# Antibody Fv variants against a Streptomyces acyl carrier protein

Target, acyl carrier protein from Streptomyces: MDATNRDVVSKAIGQYISENFLDGSDVSELAPDTPLVEWGVLSSMNTSLLLAYIQSDLGVAVPPTHLTARNFADLDAITDLVHTLATEAA

Starting Fv, numbered sequentially along each chain: VH: QVQLQQSGDDLVKPGASVKLSCKASGYTFTSRAMDWIKQRPGQGLEWIGRINPKNGETYYNEIFKGKATLTVDISSSTAYIQLSSLSSEDSAVYFCARALGKGGILDYWGQGTSVTVSS VL: DIQMTQSPASLSASVGETVTITCRTSGDLENDVAWYQQKQGKSPQLLVYNALLLEDGVPSRFSGSGSVTQYTLKISSLQPEDFGNYYCQHTNRYSSTFGGGTKVEIK

Backbone model:
């Protein structure tokens, strides 16, 4: 999977969240600016699963210093983080 | 700016009741649950309960059932805790705190209200 | 009833050292974990939520880790302003439990 292509990253992460984390949340359909923690999409477990997915399927390890409220606020923020890290590693 | 302004400190007699308030501003009051937390002098944090202002649902730590009653007034954006049958063990600082998401993580805290139960 | 065991109850460290605080829980897949700092005479402040995510304005020397039954707060390069009490919280929609607290003292 080409993590240096932002549209690829956004689609992959967005599909993963939509397929796995929307049950039990206040969200029925994910938008790029949907507040993930506030609306119950991300929890402690779901955040760990998301990081594992990003590493295993997108090949991007997110450093602890980048695990911030701002970087994980919504799909756009996560996409920007992952894309930036992927392009810096390339 | 999110703010949780709590009522002033109280000195109360054993056996009485007290009602503490927590006025919220800077966000939609009904969008987030409100938690109450007790801290005795020199002690740790003890969760009392949670109220969902949208529908009035409450959840209590079992040890505070019968002691604490949580209510809200949506029109004034104010949460309340009533403590009944006060004893010296109820002397503490009481915090309100706003919940984040479904999990009850507390992103904003009031300044605390000190309740002193005089003997 | 969720049991939370926070350790150590207190620690002393020098400025520049790295310290680690641990919380263990009986385990619940639906639970969230947060960490709070409380300075003397003040309200607690959220440091880490969802076990991993730093709240805005929290210095990057703080980090959260762990999953399922064991969670860790790490403070790298301890600063004088970091002394105080630290609490973990294990919570879900219906209930919450705080750890017993850790007093961090600067040597």
């Amino acid at each position: 999977m080409d993590a240096t292509n932002r549209d690829v990253v956004s689609k992959a992460i967005g599909q993963y969240i939509s397929e796995n984390f929307l049950d039990g949340s206040d969200v029925s359909e994910l938008a790029p600016d949907t507040p993930l923690v506030e609306w119950g999409v991300l929890s402690s477990m779901n955040t760990s699963l998301l990081l594992a997915y990003i590493q295993s399927d997108l090949g991007v390890a997110v450093p602890p210093t980048h695990l911030t409220a701002r970087n994980f606020a919504d799909l756009d923020a996560i996409t920007d983080l992952v894309h930036t890290l992927a392009t810096e590693a390339a | 700016q999110v703010q949780l302004q709590q009522s002033g400190d109280d000195l109360v007699k054993p056996g009485a009741s007290v009602k503490l308030s927590c006025k919220a501003s800077g966000y939609t009051f009904t969008s987030r649950a409100m938690d109450w937390i007790k801290q005795r002098p020199g002690q740790g944090l003890e969760w009392i309960g949670r109220i969902n202002p949208k529908n009035g649902e409450t959840y209590y730590n079992e040890i505070f059932k019968g002691k604490a009653t949580l209510t809200v007034d949506i029109s004034s954006s104010t949460a309340y805790i009533q403590l009944s049958s006060l004893s010296s063990e109820d002397s503490a600082v009481y915090f309100c705190a706003r919940a984040l998401g479904k999990g009850g993580i507390l992103d904003y805290w009031g300044q605390g209200t000190s309740v002193t139960v005089s003997s | 009833d969720i049991q939370m065991t926070q350790s150590p109850a207190s620690l002393s460290a020098s400025v520049g050292e790295t310290v680690t605080i641990t919380c263990r829980t009986s385990g619940d897949l639906e639970n969230d974990v947060a960490w709070y700092q409380q300075k003397q005479g003040k309200s607690p402040q959220l440091l880490v939520y969802n076990a991993l995510l730093l709240e805005d304005g929290v210095p990057s020397r703080f980090s959260g880790s762990g999953s399922v039954t064991q969670y860790t707060l790490k403070i790298s390069s301890l600063q004088p302003e970091d002394f105080g009490n630290y609490y973990c919280q294990h919570t879900n929609r219906y209930s919450s439990t705080f750890g017993g607290g850790t007093k961090v003292e600067i040597k």

All structures and changes in binding described here were computed, not measured.

1. The starting design, the first reference, received heavy L100->Y, light N50->S and light L53->M. Heavy L100 had rested against target V37 and E38, light N50 had hydrogen-bonded to target L42 and T47, and light L53 had touched target T47, L67 and F72. Predicted binding was greatly reduced. The variant could not be placed reliably, and no single swap could be blamed.

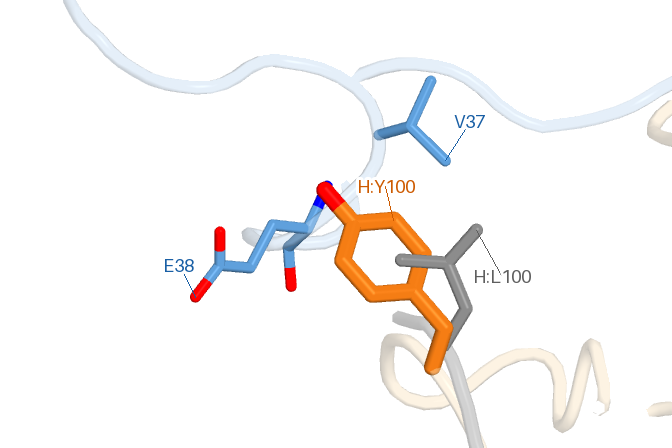
Heavy L100->Y overlaid on the earlier pose, with the old side chain gray, the new one orange, and target V37 and E38 blue. Dashes in these pictures mark polar contacts in a single prediction; the description keeps to bonds found in a majority of the models.

2. Light L52->Q replaced a CDR-L2 leucine that grazed target T47, S48, L51 and L67. The variant was far inferior by the score. No dependable binding geometry emerged; a polar amide may have been poorly suited to lying beside two target leucines.

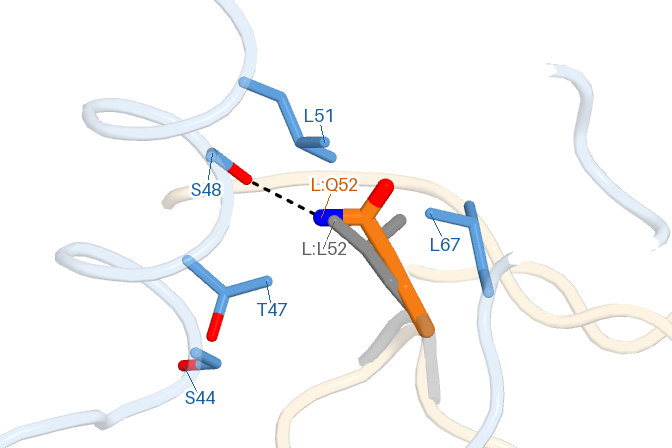
Light L52->Q beside target T47, S48, L51 and L67.

3. Light L29->N, D32->L and V33->P altered CDR-L1. Light L29 had touched target M45, while light D32 and the backbone of light V33 had hydrogen-bonded to target S44. The modelled interface deteriorated sharply, leaving the pose uncertain. Proline lacks a backbone NH and leucine's side chain cannot hydrogen-bond, so either might have disrupted the hold on target S44.

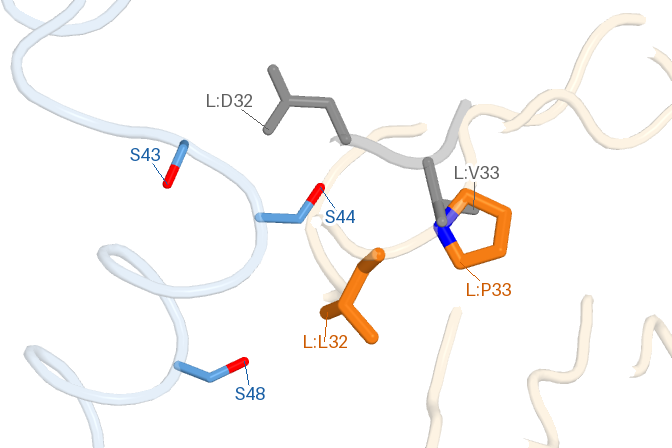
Light D32->L and V33->P overlaid on the earlier pose, near target S43, S44 and S48.

4. Heavy L100->Y was combined with light N31->G and D32->S. The leucine had contacted target V37 and E38, the asparagine had brushed target S44, and the aspartate had hydrogen-bonded to it. Predicted binding was improved, and this became the reference. Heavy Y100 kept the leucine's partners, light S32 gave up the aspartate's bonds, and light G31 bonded backbone to backbone with target S44. Glycine's flexibility may have allowed that approach, though its effect was not isolated.

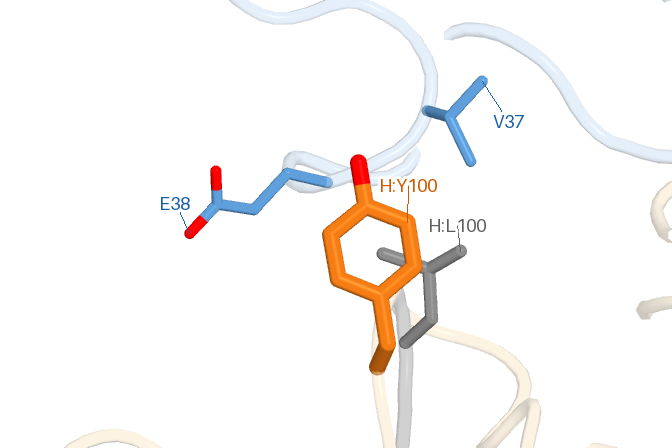
Heavy L100->Y beside target V37 and E38.

5. Heavy G103->L added a side chain at a CDR-H3 position with no lasting target contact. The variant was superior by the score and was carried forward. The leucine lay against target S43, probably filling unused space. The backbone of light A51 also gained a hydrogen bond to target S44, while heavy K102 lost contact with target G40.

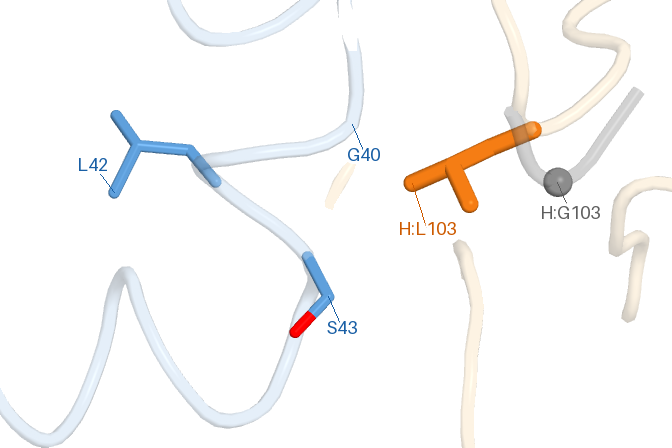
Heavy G103->L near target G40, L42 and S43.

6. Light L53->I changed a CDR-L2 residue lying against target L67, T68 and F72. Predicted binding was reduced. Isoleucine additionally reached target T47 and A69, but salt bridges from heavy K102 to target D26 and light D56 to target R70 disappeared, as did the packing of light N50 against target S44. In this background, those losses may have outweighed the gain.

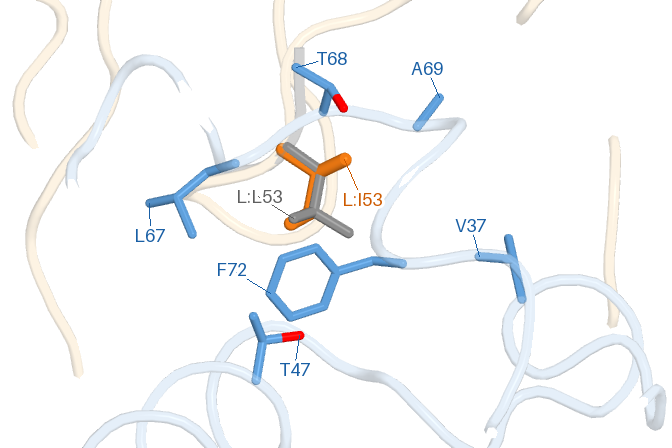
Light L53->I among target T47, L67, T68, A69 and F72.

7. Heavy R32->Y replaced the CDR-H1 arginine that formed a salt bridge with target E38. The modelled interface deteriorated severely. No trustworthy pose remained, suggesting that the charge pair was an anchor for which a neutral ring could not substitute.

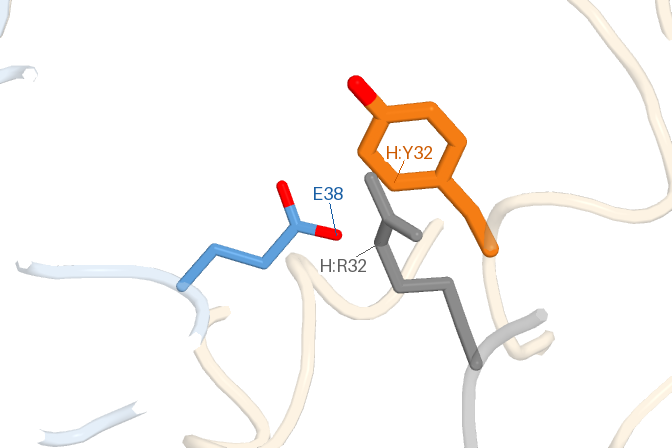
Heavy R32->Y beside target E38.

8. Light S32->K lengthened a residue that only skimmed target S44. This variant was far inferior by the score. Its placement was uncertain, but a long, positive side chain may have fitted poorly where the shorter aspartate and serine had been accommodated.

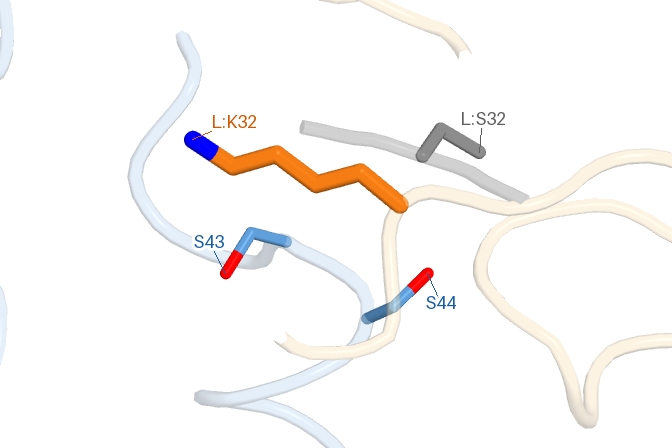
Light S32->K overlaid on the earlier pose, near target S43 and S44.

9. Heavy Y100->L restored the original residue where tyrosine leaned on target E38. Predicted binding was essentially unchanged, and the reference kept tyrosine. Leucine only grazed target V37, which suggested that the gain in variant 4 owed more to the light swaps.

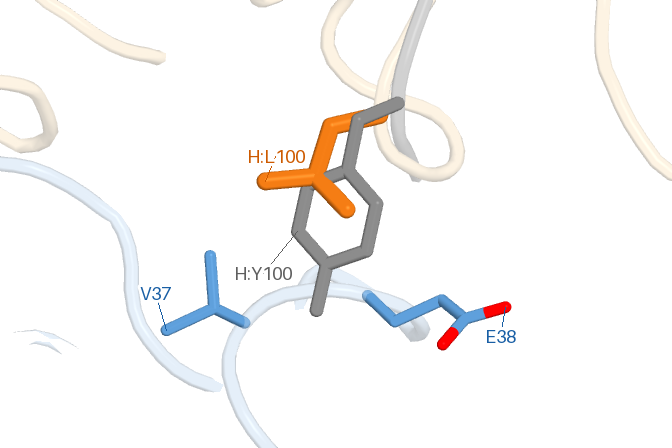
Heavy Y100->L beside target V37 and E38.

10. Heavy N52->D came with light L29->F and L53->I. Heavy N52 had no regular target partner, light L29 brushed target M45, and light L53 contacted target L67, T68 and F72. The modelled interface improved, and all three swaps were kept. Isoleucine again added target T47 and A69, and light D56 again lost its salt bridge to target R70; the other two positions gained nothing. The contacts did not explain the contrast with variant 6.

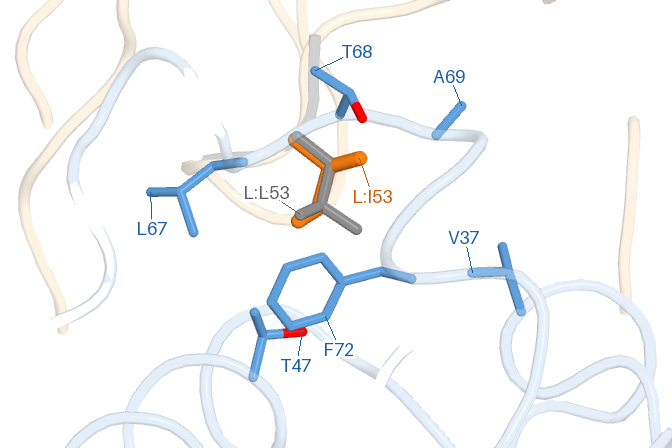
Light L53->I with target T47, L67, T68, A69 and F72.

11. Heavy Y100->D and K102->E accompanied light F29->S. The tyrosine had touched target V37 and E38, the lysine had met target W39 and the E38 backbone, and the phenylalanine had skimmed target M45. Predicted binding was sharply reduced. Heavy D100 scarcely reached target E38, while the other two positions kept their contacts. Repulsion was a plausible cause, with two new carboxylates near target D26 and E38.

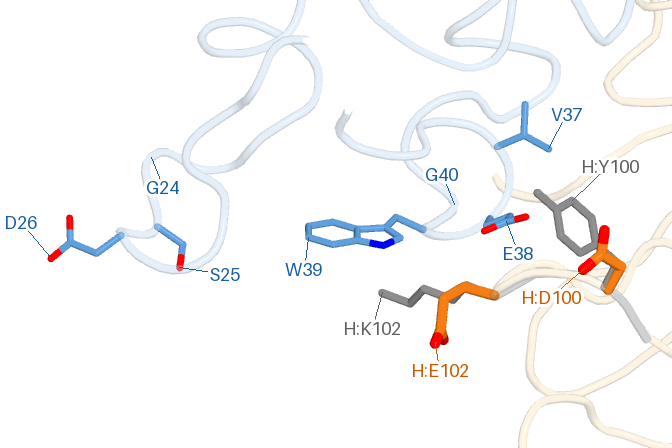
Heavy K102->E and Y100->D near target D26, V37, E38 and W39.

12. Heavy Y100->N put a small, neutral amide in place of the ring against target V37 and E38. The variant was about level by the score and was not adopted. Asparagine only brushed those residues. Light D56 gained a hydrogen bond to the target R70 backbone, perhaps offsetting contacts lost between heavy K102 and target E38 and between light L52 and target T47.

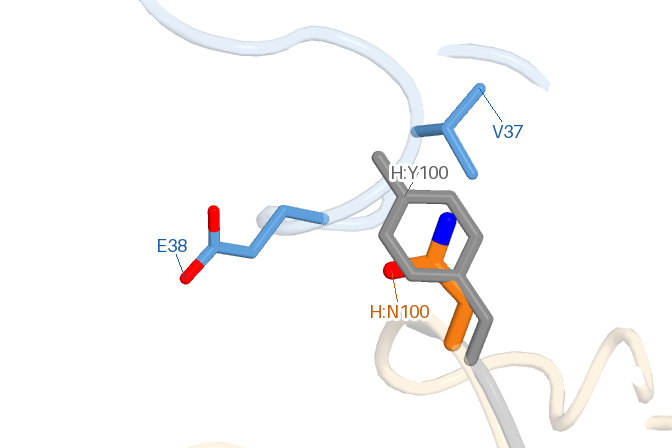
Heavy Y100->N beside target V37 and E38.

13. Heavy E57->N, A99->I and L103->Y were joined by light F29->E. Of the old residues, only heavy L103, against target S43, and light F29, grazing target M45, had reached the target consistently. Predicted binding was improved, giving a new reference. Heavy Y103 stayed against target S43, light N50 gained a hydrogen bond to the target S44 backbone, and heavy K102 lost its backbone bond to target E38. The other new residues made no stable contact, and credit could not be apportioned.

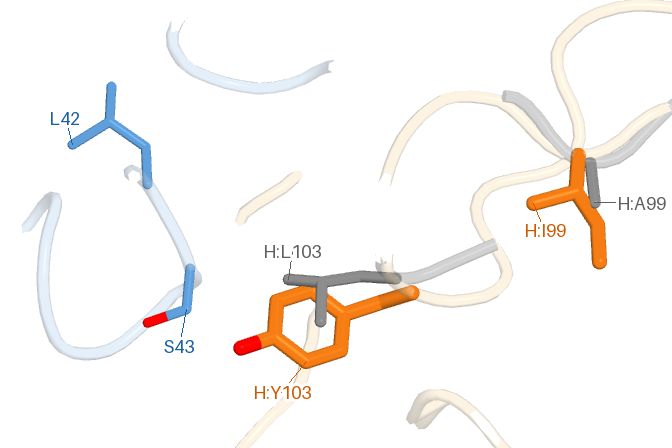
Heavy L103->Y and A99->I, with target L42 and S43.

14. Light N50->L, I53->F and L54->W remodelled CDR-L2. The asparagine had hydrogen-bonded to the backbone of target L42 and S44, the isoleucine had sat among target T47, L67 to A69 and F72, and the leucine's backbone had paired with target L67 and A69. The variant was markedly inferior by the score and had no reliable pose. Losing the amide or crowding the site with rings could each have been responsible.

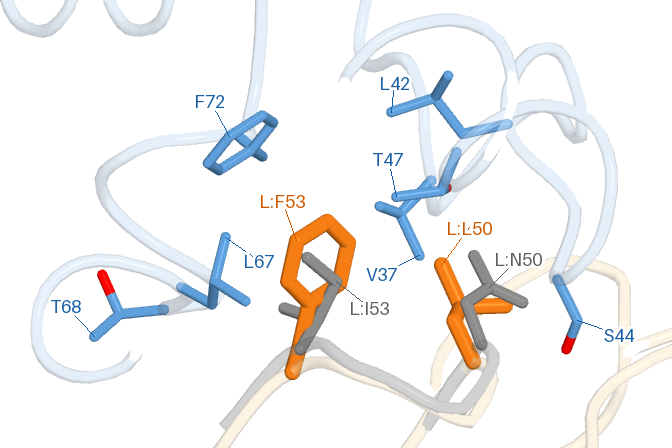
Light I53->F and N50->L near target L42, S44, T47, L67 and F72.

15. Heavy K54->G was tried with light I53->L and T91->V. Only the isoleucine had steadily touched the target, in the patch around L67 and F72. The modelled interface deteriorated. Light L53 missed target A69 and light N50 lost its bond to the target S44 backbone, although contacts with target E38, G40 and T68 appeared elsewhere. The losses may have mattered more, but no swap was isolated.

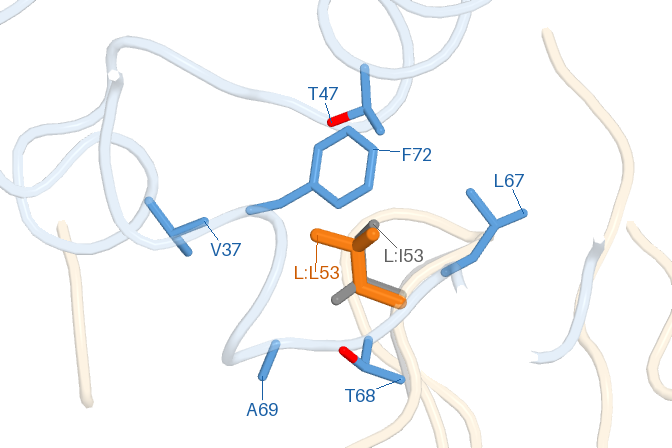
Light I53->L among target T47, L67, T68, A69 and F72.

16. Light T91->G removed a CDR-L3 side chain with no persistent target contact. The variant was superior by the score and became the reference. Glycine made no steady contact either, but heavy Y103 now lay against target G40 and hydrogen-bonded to its backbone. The effect was probably indirect, perhaps giving CDR-H3 room to settle.

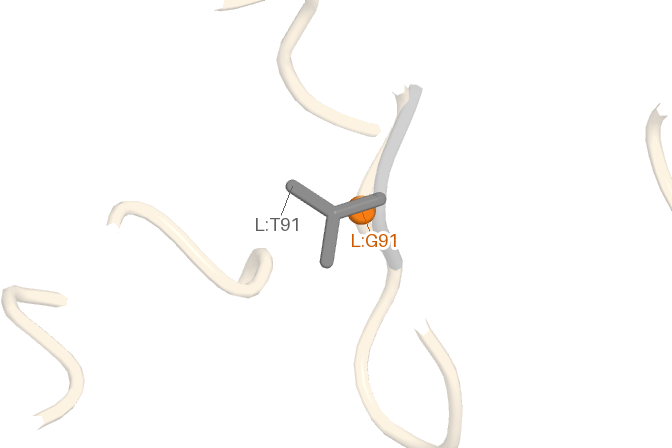
Light T91->G, with no target residue close enough to be drawn.

17. Heavy Y100->D and I105->L were combined with light L52->V and L54->F. Heavy Y100 had contacted target V37 and E38, heavy I105 had grazed target V37, light L52 had touched target T47, and light L54 had paired with the backbone of target L67 and A69. Predicted binding was greatly reduced. Light F54 kept that pairing and added packing on target T65, L67 and T68, and light V52 shifted to target L67. However, heavy D100 made only faint contact, heavy K102 left target W39, and hydrogen bonds from heavy Y103 to target G40 and light E30 to target S43 vanished. As in variant 11, aspartate beside target E38 was a suspect.

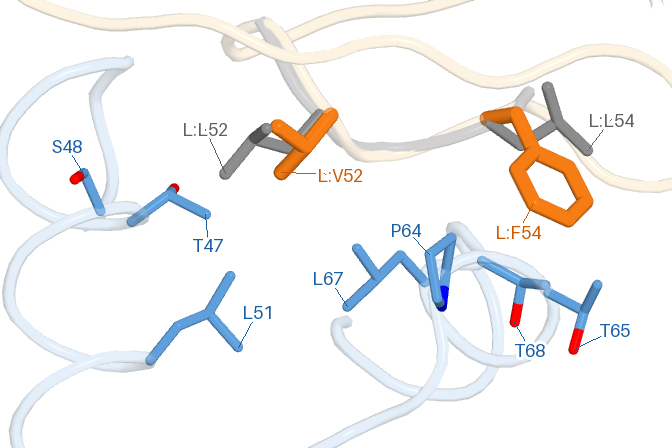
Light L54->F and L52->V near target T47, T65, L67 and T68.

Variant 16 was the best overall, with predicted binding greatly improved over the start and a confidently modelled interface. It carried heavy N52->D, E57->N, A99->I, L100->Y and G103->Y, and light L29->E, N31->G, D32->S, L53->I and T91->G.

Final Fv: VH: QVQLQQSGDDLVKPGASVKLSCKASGYTFTSRAMDWIKQRPGQGLEWIGRIDPKNGNTYYNEIFKGKATLTVDISSSTAYIQLSSLSSEDSAVYFCARIYGKYGILDYWGQGTSVTVSS VL: DIQMTQSPASLSASVGETVTITCRTSGDEEGSVAWYQQKQGKSPQLLVYNALILEDGVPSRFSGSGSVTQYTLKISSLQPEDFGNYYCQHGNRYSSTFGGGTKVEIK

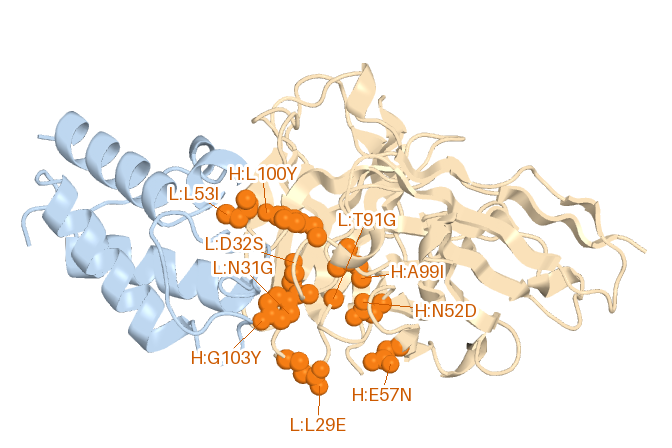
The final complex, with the target pale blue, the binder pale orange, and side chains that differ from the start as orange spheres.

Near target E38 and D26, the predictions favored positive charge: heavy R32 paired with the former, and heavy K102 and light R93 with the latter. Heavy position 100 accepted tyrosine, leucine or asparagine. Heavy position 103 was best served by a large side chain against target S43, with tyrosine also reaching target G40 once light position 91 was glycine.

Around target S44, they favored hydrogen bonds from light N50 and the backbones of light G31, V33 and A51, with a short residue at light position 32. Along target T47, L67 to A69 and F72, they favored aliphatic residues at light positions 52 to 54, the last pairing through its backbone. The choice between leucine and isoleucine at light position 53 appeared to depend on the background.

As single swaps, the predictions disfavored tyrosine at heavy 32, glutamine at light 52 and lysine at light 32. On the weaker evidence of combined swaps, they also argued against acids at heavy 100 and 102, proline at light 33, replacing light N50, and aromatic bulk at light 53 and 54.